# A minibinder for an ABM domain, side chain by side chain

Let us begin with the surface that the binder covered: a helical stretch and the strands beside it, where hydrophobic side chains lay among polar and charged ones. It belonged to an ABM domain-containing protein from the Terrabacteria group.

Target sequence: MVTVGFLIQFEAKPGKEADVEQELKKALAVVQKEPATIAWFAARMGHSKYVVFDVFPDEEGRQAHFNANAAALQAAGSELFVEGSLVLERVDILAAKLPE

Starting binder, 93 residues: SLEMKILKGIVRKVVKKLVAEDLTEKQTRKLARKELGKERDRVSGKDLEIAEIILMALHLKYEKEKKAGKKTKKELVDLFIDMGAELLKAFIN

The two are predicted to dock like this:
Amino acid sequence: MVTVGFLIQFEAKPGKEADVEQELKKALAVVQKEPATIAWFAARMGHSKYVVFDVFPDEEGRQAHFNANAAALQAAGSELFVEGSLVLERVDILAAKLPE
Amino acid sequence: SLEMKILKGIVRKVVKKLVAEDLTEKQTRKLARKELGKERDRVSGKDLEIAEIILMALHLKYEKEKKAGKKTKKELVDLFIDMGAELLKAFIN
């Protein structure tokens, strides 16, 4: 059962779109090892905007995901994202349909 | 910005007490919520919630550094004040 998540949005600097997408694919490898990250989606919206949506059973799992990934996201953003475009939202999951 | 100055100040205060008193996770969360709660009129609710998440990430890093035993208390405070400021800058807009 999932109860909380993050909604994350950002925009790649012009010409950095492929680098952003590569970083998201590298982030997947880290996320695959996180038992409390029940589902994680990284998606492109149009040309240069991105969303990551992820869900966890509780705040402990959400905190563990943040602890494991925040430094890498900060470092990637300083190099690759339009300044000020990174948005992080804590969300409560009202309804979910997951595989199985 | 005023929000950023306020939040950096709270990070400094919480980190200093965390290290000086070797606070537990529960104690750190209680202190963080108390200090952040004082600013509900000057900092958005969204930014207060993100700041709490950042402070709890710093607590976990403190526990790892304490176990490693490689740094003085002053070095830990300086490290975590700097780290907290960078995380605030990245995640608070």

Every structure and every effect on binding here came from computation, and none from experiment.

On binder helix 3, Ile50, Ile53, Ile54 and Ala57 together covered target Phe6, Phe66 and Leu88, while binder Lys46 and Glu49 formed salt bridges with target Glu89 and Arg90. Helix 4 contributed Leu87, Ala90 and Phe91. Each variant was built on and compared with the best design so far, which we will call the parent.

## 1. M56G

M56G left predicted binding about the same, and the parent stayed. Met56, on binder helix 3, had rested against target Gln63, which glycine only grazed. Contacts elsewhere came and went, but the methionine seemed dispensable.

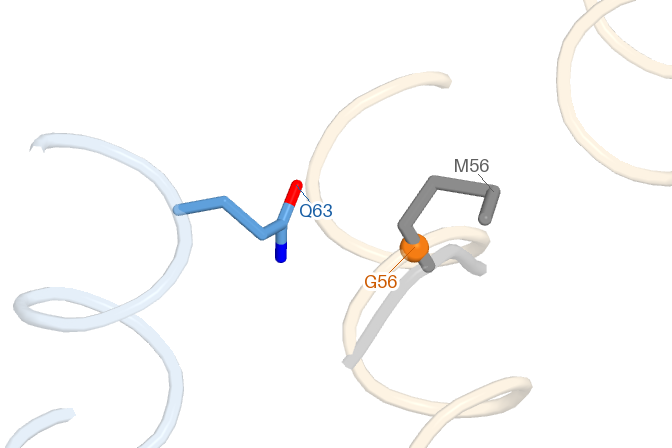
M56G beside target Gln63, with the old side chain in gray, the new residue in orange and the target in blue. Dashes in these pictures mark polar contacts in a single prediction; only those that persist from model to model count as bonds in the text.

## 2. F91K

F91K was predicted to bind far more weakly and was dropped. Binder Phe91 had nestled among target Phe66, Ala70, Leu73, Leu86 and Leu88, whereas the lysine variant could not be placed reliably. Burying a charge among those nonpolar groups was probably costly.

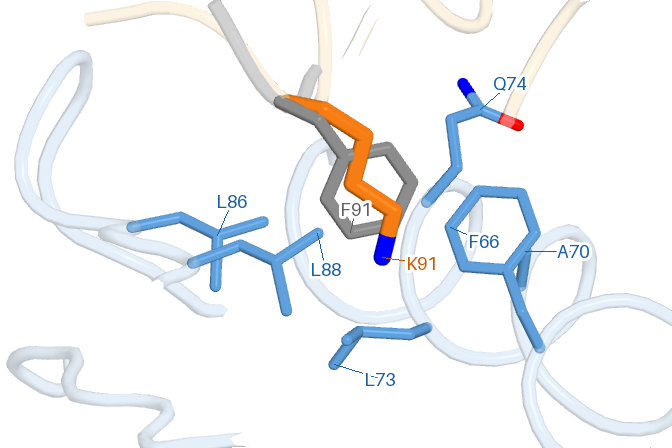
F91K overlaid on the parent's pose, near target Phe66, Leu73, Leu86 and Leu88.

## 3. R33Y

R33Y made no appreciable difference in silico and was not kept. Neither arginine nor tyrosine at this site on binder helix 2 touched the target consistently, which likely explained the indifference.

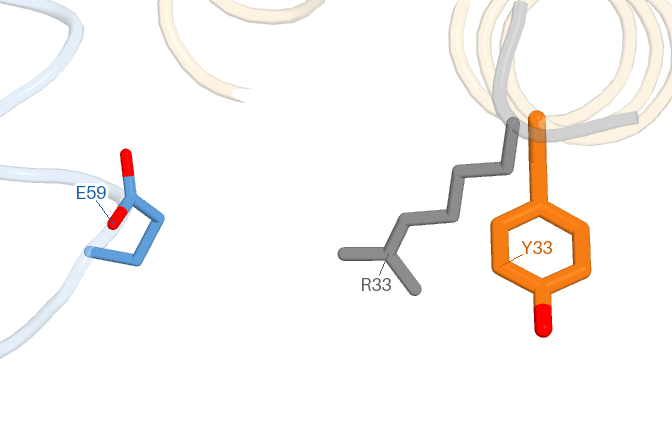
R33Y, shown with target Glu59.

## 4. F91I

F91I was a much poorer predicted binder, so the parent remained. No dependable complex emerged to replace the one with phenylalanine in the target's hydrophobic patch. Isoleucine is nonpolar too, which suggested that the ring's size and flat shape mattered.

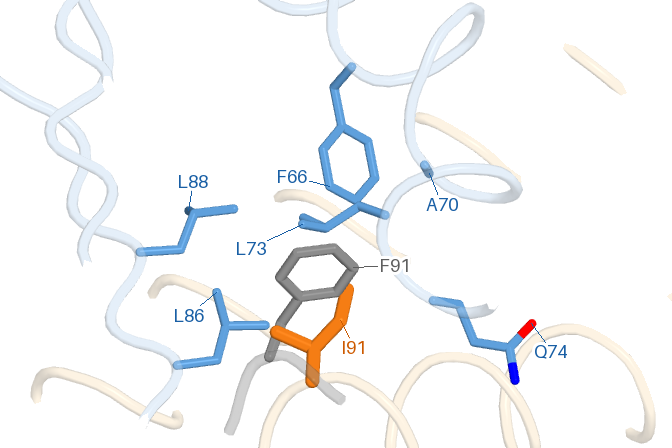
F91I among target Phe66, Ala70, Leu73, Leu86 and Leu88.

## 5. A90F

A90F was predicted to improve binding and became the parent. On binder helix 4, alanine had reached only target Gln74. Phenylalanine kept that contact and added target Leu73, Gly77, Phe81 and Leu86. Covering this largely nonpolar surface apparently outweighed the loss of packing between binder Leu87 and target Ala70.

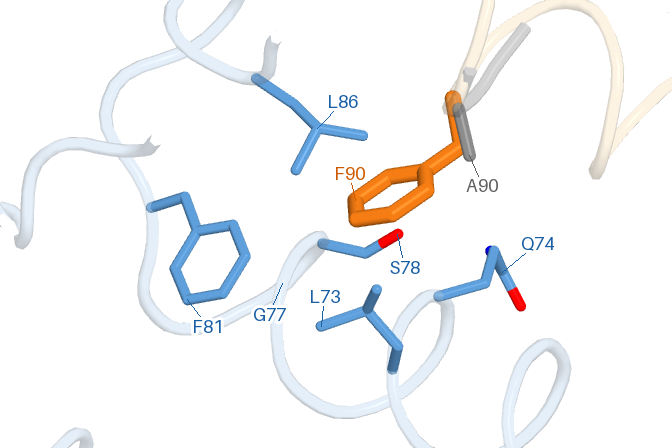
A90F with target Leu73, Gln74, Gly77, Phe81 and Leu86.

## 6. L87K + F90I + F91Y

L87K + F90I + F91Y severely underperformed in silico and was set aside. The parent's two adjacent rings had covered the patch around target Leu73 and Leu86, but the variant found no convincing position. A lost ring, an added hydroxyl and a nearby charge could each have contributed.

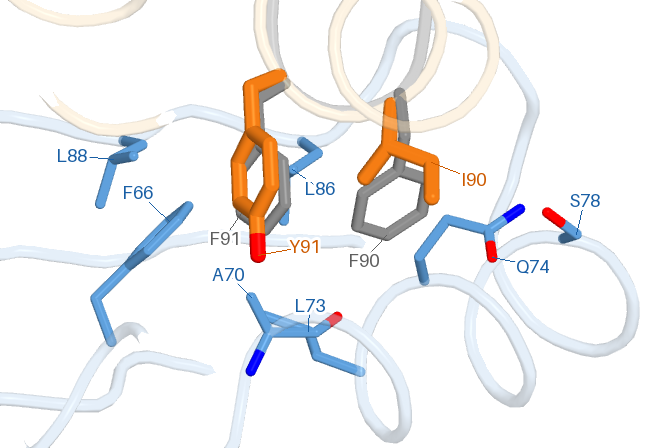
F91Y and F90I overlaid on the parent's pose, near target Phe66, Leu73 and Leu86.

## 7. E49L + I54W + N93D

E49L + I54W + N93D was predicted to bind far worse, and the parent stood. Binder Glu49 had paired with target Arg90, Ile54 had touched target Phe66, and the terminal Asn93 had hydrogen-bonded to the backbone of target Gly84. Without a trustworthy model of the variant, the missing salt bridge and crowding by tryptophan were only possible causes.

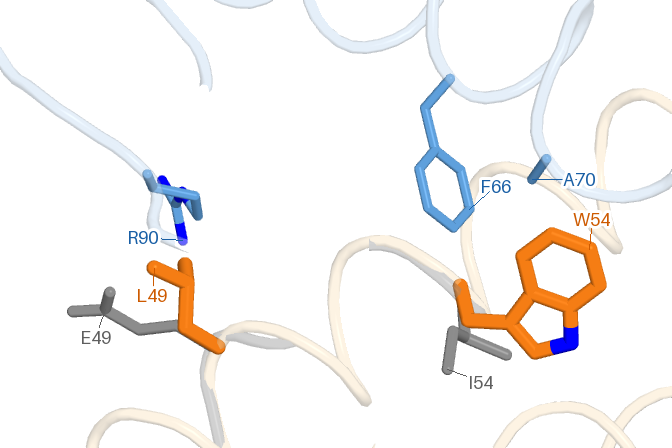
E49L and I54W overlaid on the parent's pose, with target Phe66, Ala70 and Arg90.

## 8. F90Q

F90Q was predicted to impair binding greatly and was rejected. The binder's ring had reached target Leu73, Phe81 and Leu86, and without it the placement became uncertain. A polar amide presumably made a poor partner for those side chains.

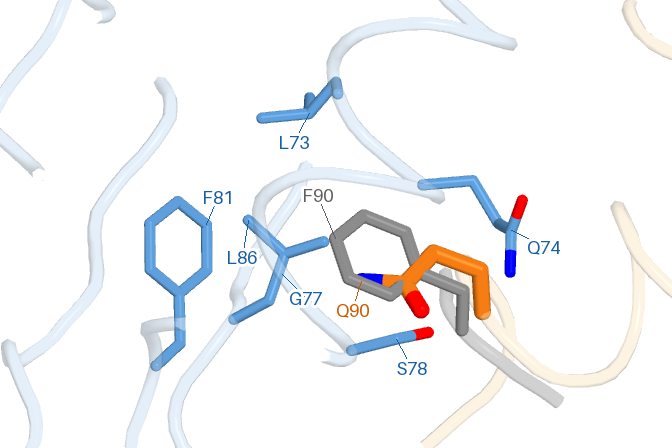
F90Q facing target Leu73, Gln74, Phe81 and Leu86.

## 9. N93Q

N93Q was predicted to bind about as well as the parent, which was retained. At the binder's C-terminus, glutamine preserved the hydrogen bond to the backbone of target Gly84 and made another to that of Leu86. Perhaps competition from water left the extra bond worth little.

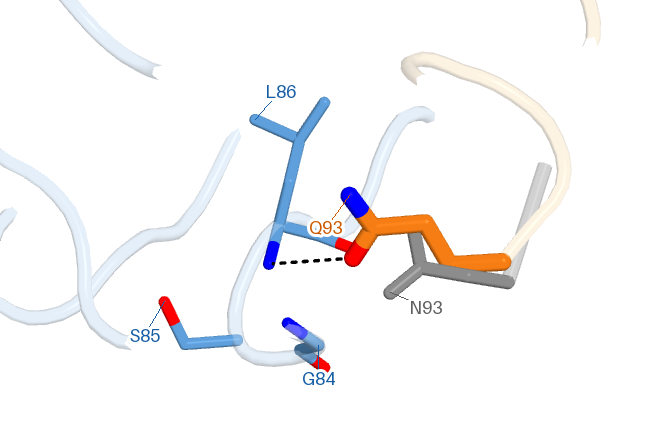
N93Q alongside target Gly84, Ser85 and Leu86.

## 10. M56H + K61R + F91I

M56H + K61R + F91I gave a poorer predicted binder and went no further. Binder His56 still met target Gln63, while Arg61 gave up lysine's faint contact with target Asn67. Binder Ile91 held target Phe66 and Leu88 but lost Ala70, Leu73 and Leu86. That smaller footprint fitted the result for F91I alone, although other contacts also disappeared, including that of binder Ile53 with target Phe6.

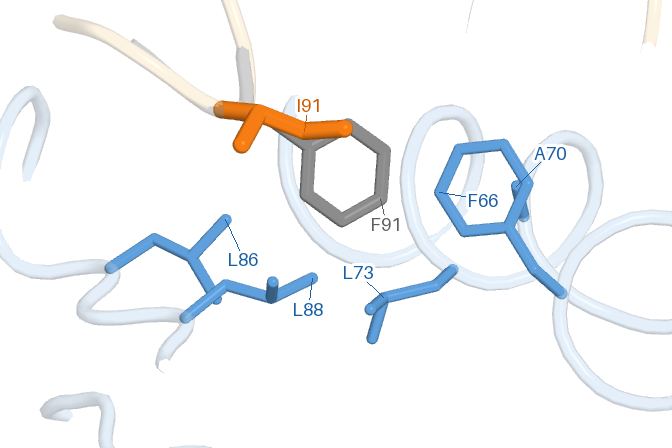
F91I with target Phe66, Ala70, Leu73, Leu86 and Leu88.

## 11. K46M + E86H + F91L

With K46M + E86H + F91L, the design was predicted to bind much more weakly and was discarded. It removed the charge that paired binder Lys46 with target Glu89, altered a marginal contact with target Gln74, and took away the binder's Phe91 ring. No reliable complex was obtained, so we could not apportion the damage.

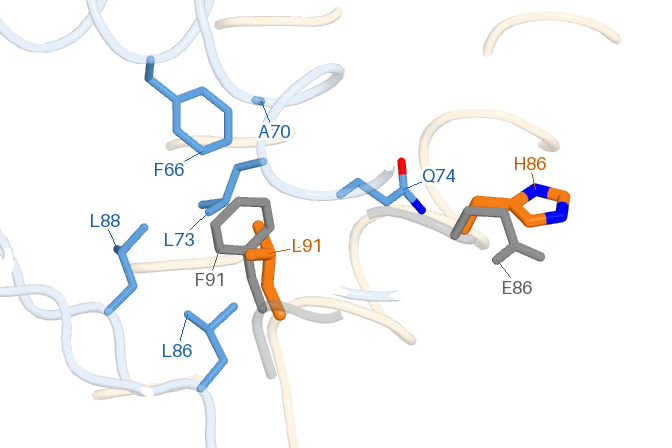
F91L and E86H near target Phe66, Gln74, Leu86 and Leu88.

## 12. L87I + F90Y

L87I + F90Y underperformed the parent in silico and was not adopted. Binder position 87 only brushed the target before and after. Binder Tyr90 kept target Gln74, Gly77 and Leu86 but lost Leu73 and Phe81, possibly because its hydroxyl was unwelcome against those nonpolar residues.

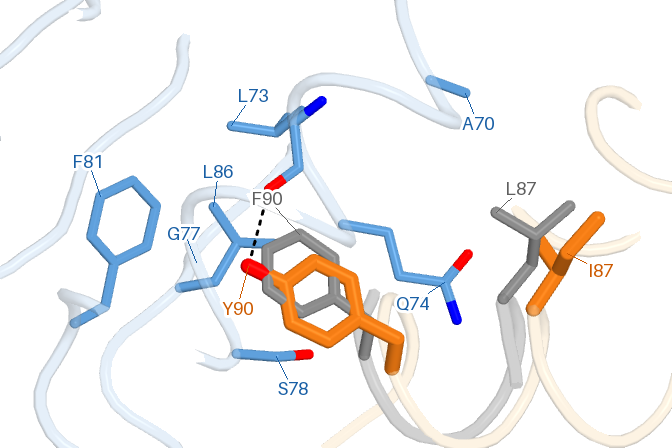
F90Y and L87I with target Ala70, Leu73, Gln74 and Phe81.

## 13. F90N + F91R

F90N + F91R was a far poorer predicted binder, leaving the parent in place. Both helix 4 rings, which had shared target Leu73 and Leu86, gave way to polar or charged groups, and no credible binding mode remained. The hydrophobic patch had probably lost its main partners.

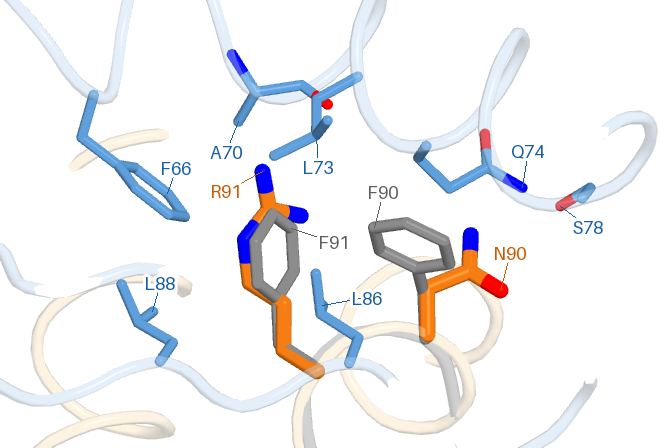
F90N and F91R overlaid on the parent's pose, near target Phe66, Leu73 and Leu86.

## 14. I53M

I53M was predicted to bind far more tightly and became the new parent. On binder helix 3, methionine retained isoleucine's contacts with target Phe6, Phe66 and Arg90, and the backbone hydrogen bond to target Gln63. It also lay against target Arg62 and Gln63. Its longer, unbranched side chain seemed better able to fit between the target's helix and strands.

The neighbors may have helped too. Binder Lys46 gained a hydrogen bond to the backbone of target Leu88, binder Ala57 reached target Asn67, and binder Glu52 no longer sat near the like charge of target Glu59.

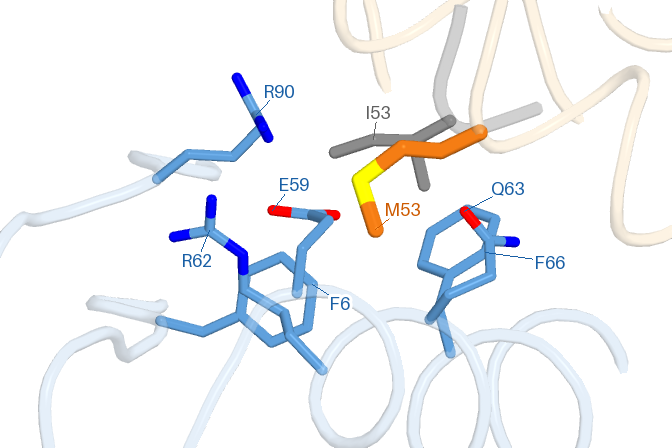
I53M among target Phe6, Arg62, Gln63, Phe66 and Arg90.

## 15. F80L + E86K

F80L + E86K outperformed the parent in silico, and both substitutions were carried forward. On binder helix 4, Lys86 settled against target Gln74, which glutamate had scarcely reached. Binder position 80 made no lasting target contact in either form. The lysine offered the visible explanation, but an indirect effect of leucine could not be excluded.

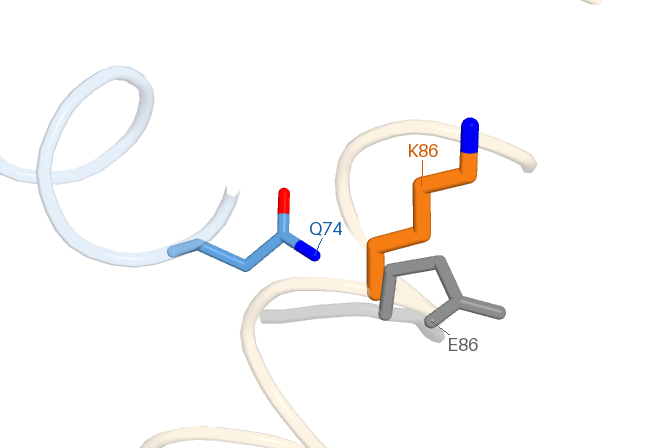
E86K next to target Gln74.

## 16. E3K + E49Q + L60S

E3K + E49Q + L60S was a better predicted binder and took over as the parent. Binder Gln49 stayed against target Arg90, trading the salt bridge for a hydrogen bond. Binder Ser60 touched target Asn67 as leucine had, and position 3, on helix 1, remained off the interface. Two hydrogen bonds to the target backbone were lost, so the contacts did not explain the gain.

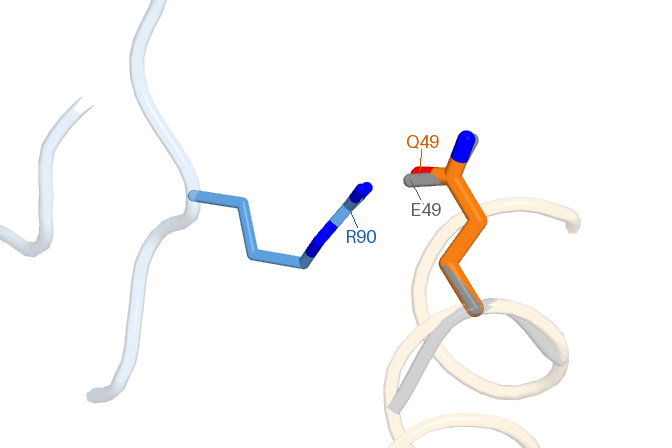
E49Q next to target Arg90.

## 17. M53N + K86S + F90Y

M53N + K86S + F90Y was predicted to impair binding sharply and was dropped. Binder Asn53 hydrogen-bonded to target Glu59, Gln63 and Arg90, but of methionine's packing partners it kept only Phe66. Binder Ser86 hardly reached target Gln74, and Tyr90 again missed target Leu73 and Phe81. New polar bonds apparently could not repay so much lost packing.

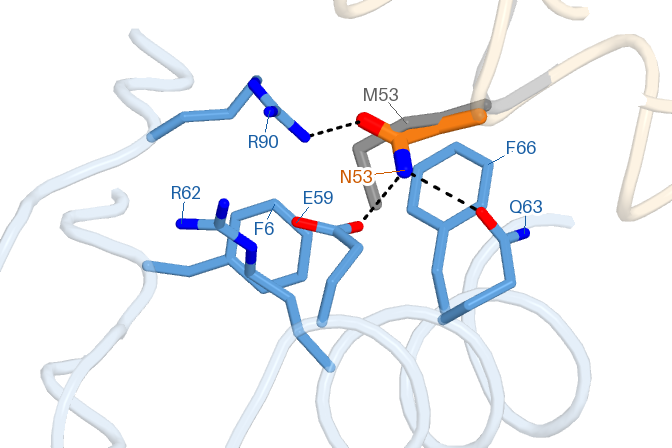
M53N with target Phe6, Glu59, Gln63, Phe66 and Arg90.

## 18. L87K + F90L

L87K + F90L was predicted to bind much worse, and the parent was kept. Binder Lys87 still touched target Ala70 but lost Gln74. Binder Leu90 held target Leu73, Gln74 and Leu86 but fell short of Gly77 and Phe81. The shorter reach, the new charge or both may have been responsible.

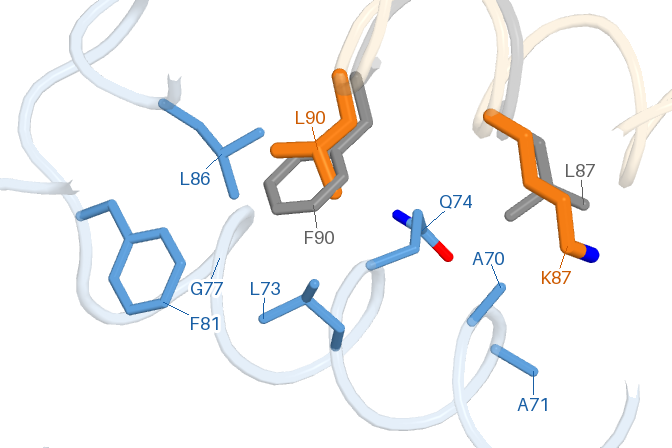
F90L and L87K with target Ala70, Leu73, Gln74, Gly77 and Phe81.

## What this target wants from a binder

The best design overall was variant 16, a far better predicted binder than the start. It carried E3K + E49Q + I53M + L60S + F80L + E86K + A90F.

Final sequence: SLKMKILKGIVRKVVKKLVAEDLTEKQTRKLARKELGKERDRVSGKDLQIAEMILMALHSKYEKEKKAGKKTKKELVDLLIDMGAKLLKFFIN

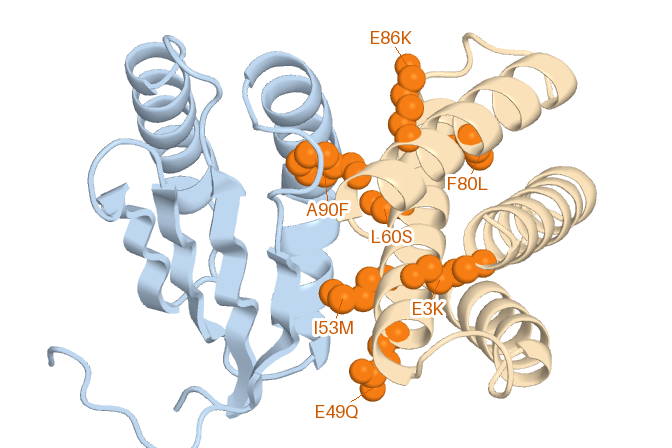
The final complex, with the target in pale blue, the binder in pale orange and side chains that differ from the start as orange spheres.

The predictions favored phenylalanines at binder positions 90 and 91, the first reaching target Leu73 and Phe81, the second spanning target Phe66, Leu86 and Leu88. At binder position 53, they favored the long, flexible methionine, lodged among target Phe6, Arg62, Phe66 and Arg90.

Around these three, the best design kept nonpolar residues at 50, 54, 57 and 87, and Lys46 opposite target Glu89. Its Gln49, Ser60 and Lys86 arrived in favorable combinations, so their individual value remained unknown. Binder positions 33, 56 and 93 each tolerated the one substitution tested alone.

What should we avoid? Every variant that replaced either helix 4 ring at 90 or 91 was predicted to bind worse, whether it brought a charge, an amide, a smaller aliphatic group or tyrosine, though many carried other substitutions too. Extra hydrogen bonds were no assurance of a gain. On this surface, the predictions chiefly favored nonpolar side chains with the reach and shape to cover it.